# Tuning a minibinder against a bacterial DUF4440 protein

The starting design was an 82-residue minibinder with two strands and two helices, modelled against a bacterial DUF4440 domain-containing protein.

Target sequence: MKSVVLSALLAIAGPSILAQPAQAAEGGPVKEHGTPQVREQVVQAIDAWRAAVVAKDRAGLERAYHDDLTYGHTDGAVLTKAEQIARTIVPDRDFTAVDVSNLAVRSYGNVAYVTATYAFHLLSKGETVERISTLPGLDVWTKGPKGWQLIARQLTRTAK

Starting binder: MPRQTLTFEFTIEGDDFELVFNVFAEAPEDASEDEIYEAYLDAMLAAARYQYRNPESEEERELAEEDYEEYRELREEAERRR

Here is the predicted structure of the unmutated complex.
Amino acid sequence: MKSVVLSALLAIAGPSILAQPAQAAEGGPVKEHGTPQVREQVVQAIDAWRAAVVAKDRAGLERAYHDDLTYGHTDGAVLTKAEQIARTIVPDRDFTAVDVSNLAVRSYGNVAYVTATYAFHLLSKGETVERISTLPGLDVWTKGPKGWQLIARQLTRTAK
Amino acid sequence: MPRQTLTFEFTIEGDDFELVFNVFAEAPEDASEDEIYEAYLDAMLAAARYQYRNPESEEERELAEEDYEEYRELREEAERRR
Repeated sequence: MKSVVLSALLAIAGPSILAQPAQAAEGGPVKEHGTPQVREQVVQAIDAWRAAVVAKDRAGLERAYHDDLTYGHTDGAVLTKAEQIARTIVPDRDFTAVDVSNLAVRSYGNVAYVTATYAFHLLSKGETVERISTLPGLDVWTKGPKGWQLIARQLTRTAK
Repeated sequence: MPRQTLTFEFTIEGDDFELVFNVFAEAPEDASEDEIYEAYLDAMLAAARYQYRNPESEEERELAEEDYEEYRELREEAERRR
């Protein structure tokens, strides 16, 4: 399939006129469950995870991930906590942003599963080209003594 | 001359996926339409080149190579018109 999409975006060198704070998108078509307070706690855990990814903050990632984490990628690989952290903090590329949309939280006691779409902005060292991978996913978060931690994630590809 | 940062979007669409790239470029604030078009073509070439050097699949490489050759032809045409 030949696809050519011509897009020209004028980046404003001065202050951004349309800049908005990053935030989790409102829930998608999936019906939510649980209290607003638990939803906010899970959203805050997601935001802490996003910040740790962008900062390459090993300690932050260790706090965000449950020790038994399984992190499923679109190619079928399933990584452990240690493997996912190592892959995230490599010095030869940066995640400049992780955007979240279509967020829906369903909590049941100390377990919450989240459907969301994650847009990973990846910039390799020395490059001016940023790749954006937009991946729907399912998360399982669990609340323990350290707060809400991600125990399972499966990412998938966005259909055309 | 004051400078501006231009952001160009490059997209590769496959049968079951879409890849999006932001390309950052510097240009004078008073750049002409032709200069901006050439900057756009250079950005598309940079994004396509980046992707064919860093593919996650052979399909991604092949699509990027096709786009690279298409933009290279347009870039050469733009030079001939100067």

The binder's second strand paired with the target's backbone, with Val20, Asn22 and Phe24 hydrogen-bonding to target Ile132, Glu130 and Thr128. Binder Phe21, Val23 and Tyr50 rested against target Val129, while binder Glu56 and Glu60 formed salt bridges with target Arg131. The first strand and Tyr40 reached the target's N-terminal segment.

All structures and outcomes here come from computation, and no affinity was measured. Each variant was built on the current lead, the best design up to that point, and compared with it.

## Y50E and E60K

Tyr50, in the first helix, hydrogen-bonded to target Ser124 and lay against target Glu127 and Val129. Glu60, in the second helix, paired with target Arg131. Changing both was predicted to impair binding, and the variant could not be placed reliably. Each mutation may have brought like charges together: Glu50 near the target's glutamate, Lys60 near its arginine.

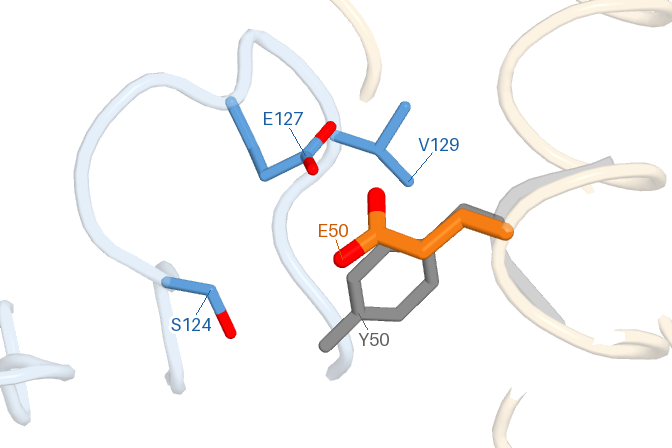
Y50E overlaid on the earlier pose near target Ser124, Glu127 and Val129, with the old side chain gray, the new one orange and target residues blue. Each close-up shows one of several predicted models, with close polar atoms joined by dashes; the text follows the consensus of the predictions, so the two can differ.

## L19K and L63F

Leu19, on the second strand, leaned on target Arg131, while Leu63, in the second helix, grazed target Met1. Predicted affinity was lower, with no dependable binding geometry. A lysine beside Arg131 could be repelled, though the bulkier Phe63 may also have mattered.

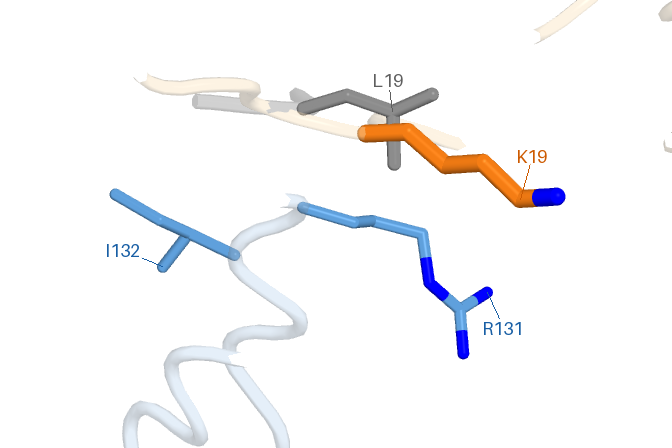
L19K beside target Arg131 and Ile132.

## F24W and E60G

Phe24 paired its backbone with target Thr128 and laid its ring against target Glu130, and Glu60 bridged to target Arg131. The predicted effect was negative, and the binder's position became uncertain. Glycine cannot form a salt bridge and tends to weaken helices, while tryptophan may have been too large for the strand's end.

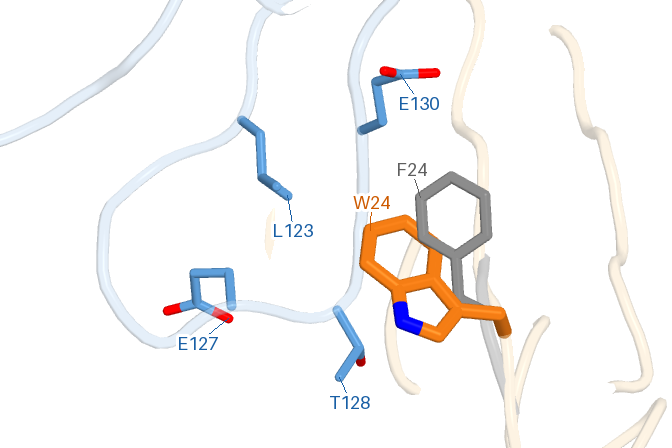
F24W overlaid on the earlier pose, with target Leu123, Glu127, Thr128 and Glu130.

## E13P, L19H, F24Y and Y40F

Glu13, on the first strand, contacted target Ser3. Leu19, Phe24 and Tyr40 met target Arg131, Glu130 and Leu6, respectively. These mutations were expected to reduce affinity and gave no trustworthy complex. Proline lacks the backbone NH used in strand pairing, making it one suspect among the four.

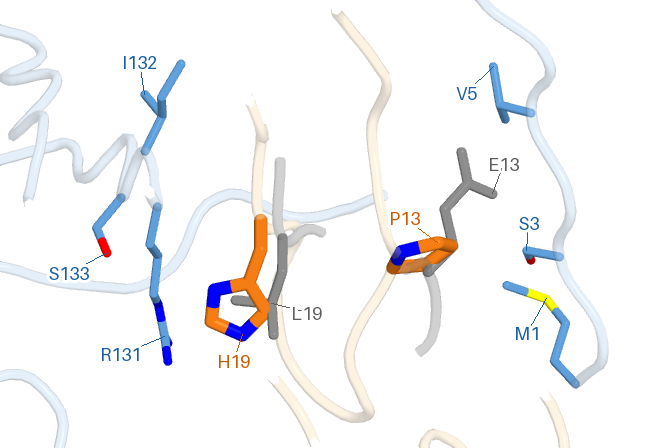
E13P and L19H overlaid on the earlier pose, near target Ser3, Val5, Arg131 and Ile132.

## F17Y and Y40F

Phe17, in the loop between the strands, rested on target Arg157, and Tyr40, in the first helix, on target Leu6. Adding a hydroxyl to one ring and removing it from the other lowered predicted affinity. The model settled on no clear arrangement, and the earlier contacts do not explain why.

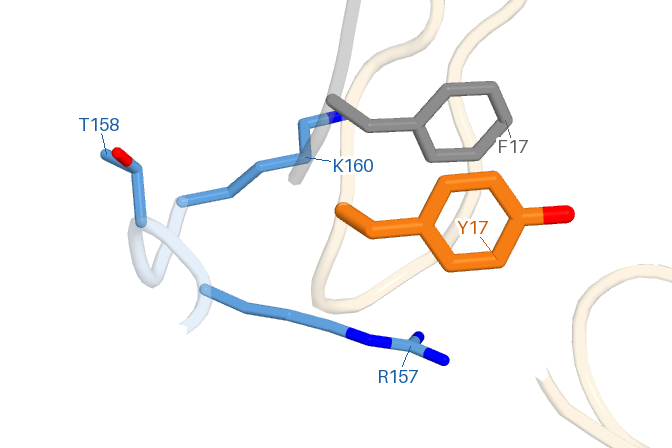
F17Y near target Arg157, Thr158 and Lys160.

## F21H and D67H

Phe21, midway along the second strand, covered target Val129, Glu130 and Arg131. Asp67, in the second helix, only brushed target Val4. The pair was predicted to impair binding and left the docking unresolved. A smaller, more polar histidine probably covers that central stretch less well than phenylalanine.

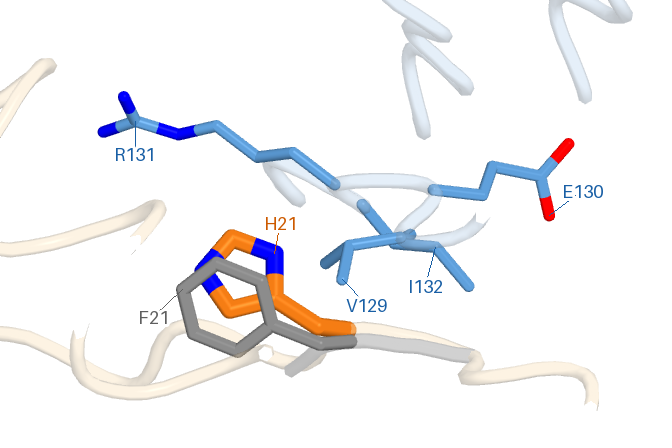
F21H opposite target Val129, Glu130, Arg131 and Ile132.

## E9A, D15G, L19I and E60A

Glu9, on the first strand, lightly touched target Val5, Ser7 and Leu9, and the loop residue Asp15 skimmed target Lys160. Leu19 and Glu60 both engaged target Arg131. Predicted affinity fell, again without a reliable placement. This was the third unfavorable variant to remove Glu60, suggesting that its charge mattered, although it never changed alone.

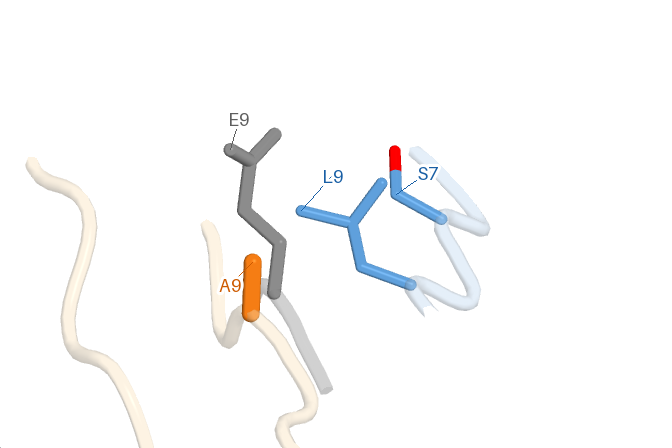
E9A overlaid on the earlier pose, beside target Ser7 and Leu9.

## F10I and E65K

Neither Phe10, on the first strand, nor Glu65, in the second helix, had lasting contact with the target. The variant was expected to enhance affinity and became the current lead.

Ile10 just reached target Ser7, while Lys65 stayed clear of the interface. Binder Arg53 gained a salt bridge with target Glu127, and Tyr50 settled against target Arg131 as Leu19 eased away. The benefit may have been indirect, perhaps because isoleucine suits strands and helped seat the binder.

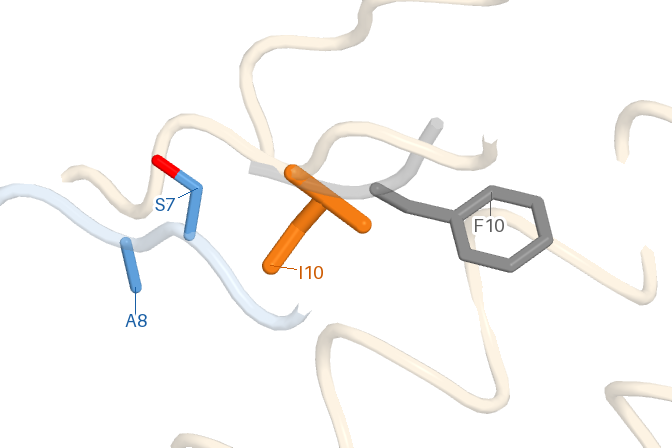
F10I near target Ser7 and Ala8.

## E9T, I10F, T11K and N22R

Glu9, Ile10 and Thr11 all made glancing contact around target Ser7. Asn22 held target Glu130 through backbone pairing and an additional hydrogen bond. Predicted affinity was far lower, and no convincing complex emerged. Arginine might seem a natural partner for Glu130, but its length may not fit where the compact asparagine did. Undoing F10I could also have contributed.

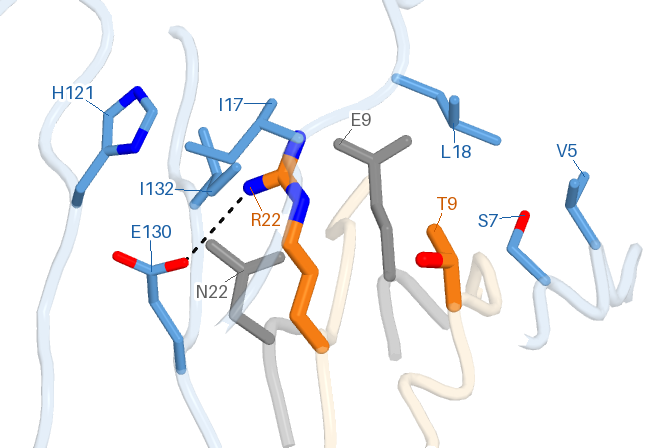
N22R and E9T, with target residues including Ser7, His121, Glu130 and Ile132.

## D15E, F17Q, A39T and D67H

In the current lead, Asp15 hydrogen-bonded to the backbone of target Met1, and Phe17 skimmed target Arg157 and Lys160. Asp67 bridged to target Lys2, while Ala39, in the first helix, was off the interface. The predicted effect was positive, so all four were carried forward.

Glu15 and Gln17 grazed target Lys160, and neither Thr39 nor His67 held the target. The binder repositioned: its Thr5 paired with the backbone of target Lys2 and Val4, and its Leu6 met that valine, while Tyr50 and Glu56 lost close packing with target Arg131. The added pairing may have outweighed the losses. D67H's presence here also points toward F21H as the earlier pair's problem.

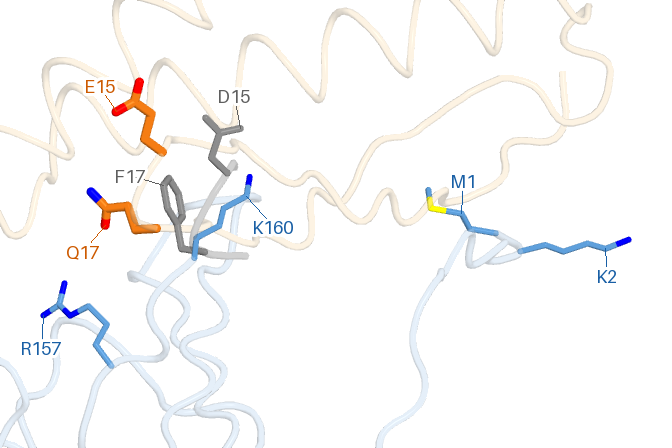
D15E and F17Q, with target Met1, Lys2, Arg157 and Lys160.

## M44Q and R49E

Met44 and Arg49 sat in the first helix, neither in regular contact with the target. Replacing them was predicted to improve binding, and this variant took over as the current lead.

The new side chains stayed off the interface too. The binder moved again, giving up the contacts Thr5 and Leu6 had just gained. The contacts offer no explanation for this improvement.

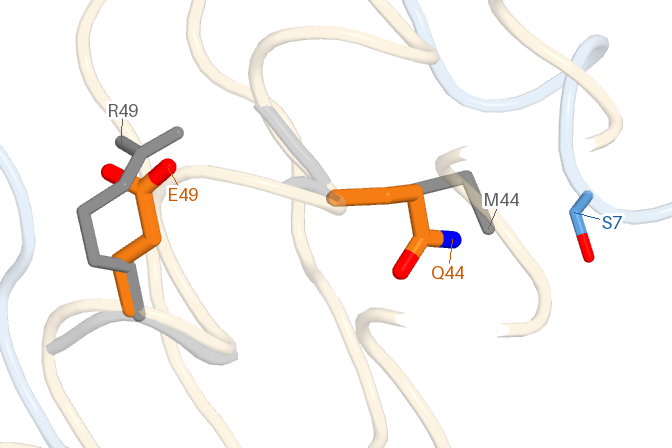
M44Q and R49E, with the old binder overlaid on the new pose and target Ser7 shown.

## E13P and V20I

Glu13 now formed a salt bridge with target Lys160, and Val20 met target Ile132 through both backbone and side chain. Predicted affinity was lower for this pair.

Ile20 kept valine's contacts, but Pro13 let go of the target. The binder shifted and regained pairing with the target's N-terminus, while losing the Gln51 hydrogen bond and Glu60 salt bridge to target Arg131. N-terminal contacts apparently could not make up for the lost polar ones.

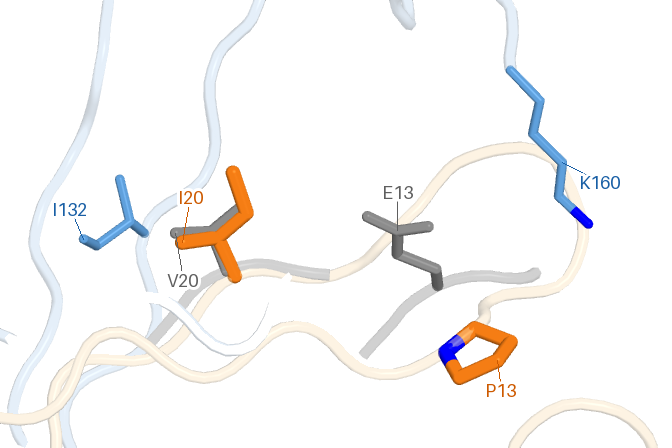
V20I and E13P, with target Ile132 and Lys160.

## E9V, Q17M, I36F and E56K

Glu9 brushed target Ile132, Gln17 brushed target Lys160, and Ile36, in the first helix, made no persistent contact. Glu56, in the loop between the helices, bridged to target Arg131. The set was expected to reduce affinity sharply.

In the altered pose, Val9 and Phe36 were off the interface and Met17 still grazed Lys160. Lys56 lay against Arg131, turning an attraction into a meeting of positive charges, the likeliest cause of the drop.

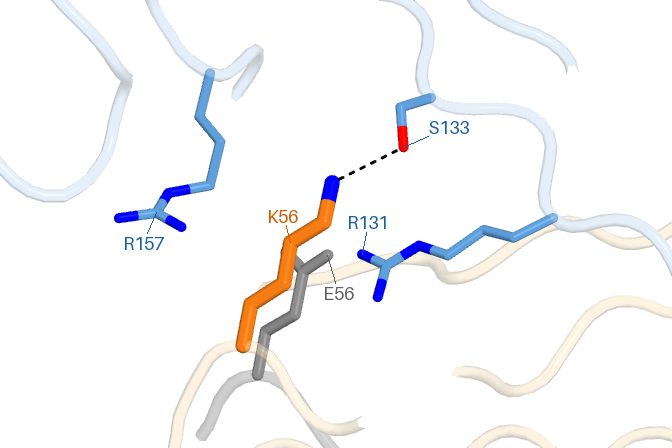
E56K near target Arg131, Ser133 and Arg157.

## F8M, E13W, Q51Y and E56K

Phe8, on the first strand, lightly contacted target Ala11, and Glu13 bridged to target Lys160. Gln51, in the first helix, hydrogen-bonded to target Arg131, which also paired with Glu56. The predicted effect was strongly negative, with no credible docking. Losing both acidic side chains and repeating the charge reversal at 56 probably suited these basic target residues poorly.

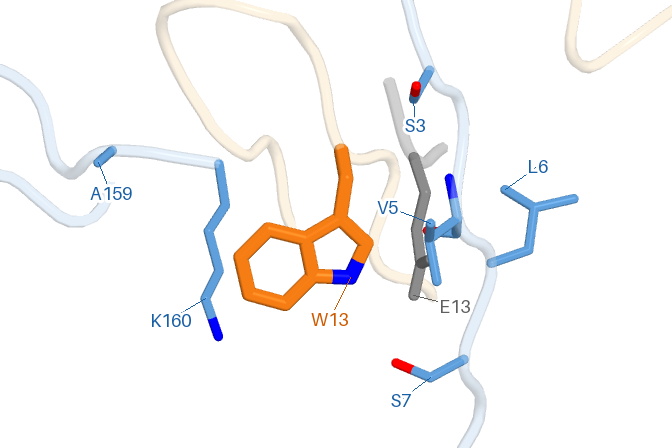
E13W among target residues including Ser3, Val5, Ala159 and Lys160.

## A25S and Q51L

Ala25, on the second strand, had no stable target contact, while Gln51 made its hydrogen bond to target Arg131. Predicted affinity was higher, and both mutations joined the current lead.

Ser25 remained off the interface, and Leu51 only grazed Arg131. As the binder adjusted, Glu56 nestled against that arginine. The hydrogen bond was evidently dispensable, and the closer fit of Glu56 may have more than repaid it.

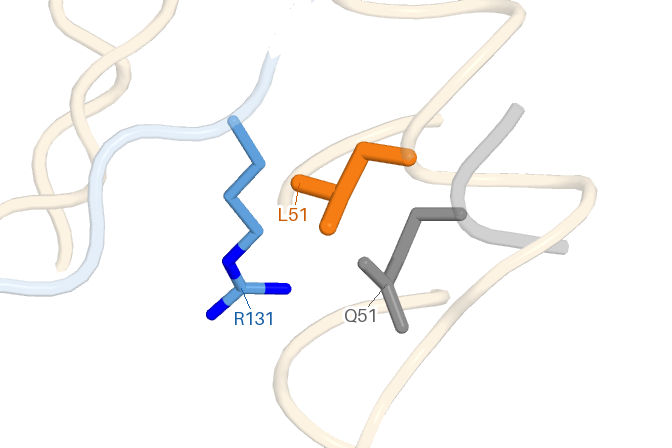
Q51L beside target Arg131.

## E9P, L19W, E56F and Y71L

Glu9 and Leu19 lightly touched target Ser7 and Arg131, respectively, and Tyr71, in the second helix, was away from the interface. Glu56 now bridged to both target Arg131 and Arg157. These mutations were predicted to impair binding severely.

Pro9 and Leu71 did not engage the target, and Trp19 only skimmed Arg131. Phe56 lay against that arginine but could form no salt bridges. The binder shifted, Glu60 lost its bridge too, and Tyr50 traded target Glu127 for Arg131. Aromatic contact seemed a poor substitute for charge pairing, though proline may also have distorted the first strand.

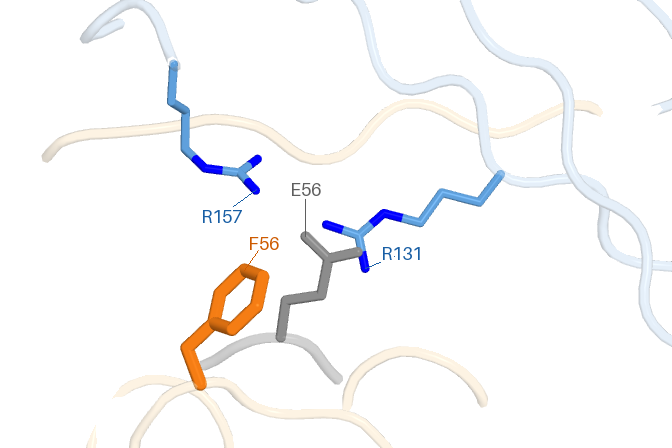
E56F near target Arg131 and Arg157.

## The overall best design

The best design carried F10I, D15E, F17Q, A25S, A39T, M44Q, R49E, Q51L, E65K and D67H. Its predicted affinity was far higher than the starting design's, and its interface was modelled with confidence. None of the mutated positions was a main contact in that model, suggesting that they helped indirectly.

Final binder: MPRQTLTFEITIEGEDQELVFNVFSEAPEDASEDEIYETYLDAQLAAAEYLYRNPESEEERELAKEHYEEYRELREEAERRR

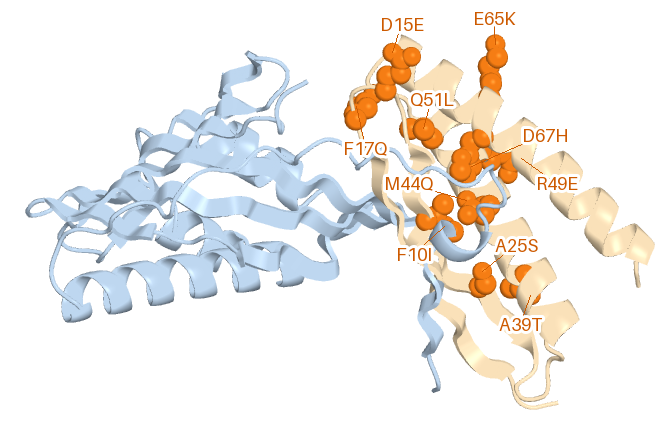
The final complex, with the target pale blue, the binder pale orange and side chains that differ from the start as orange spheres.

## What this target wants from a binder

The predictions favor a strand at binder positions 20 to 24 that pairs with target Thr128, Glu130 and Ile132. It carries valines at 20 and 23, phenylalanines at 21 and 24, and a compact hydrogen-bonding asparagine at 22. Binder Tyr50 covers target Glu127 and Val129, and Tyr40 rests on target Leu6.

They also favor complementary charges: glutamates at 56 and 60 for target Arg131, with Glu56 reaching target Arg157 too, and an arginine at 53 for target Glu127. Every variant that replaced either glutamate had lower predicted affinity.

Since mutations always came in groups, the cautions are inferences. The predictions argue against positive charges near target Arg131, prolines in the first strand, and trading the paired strand's central contacts or the arginine salt bridges for extra contact with the target's N-terminus.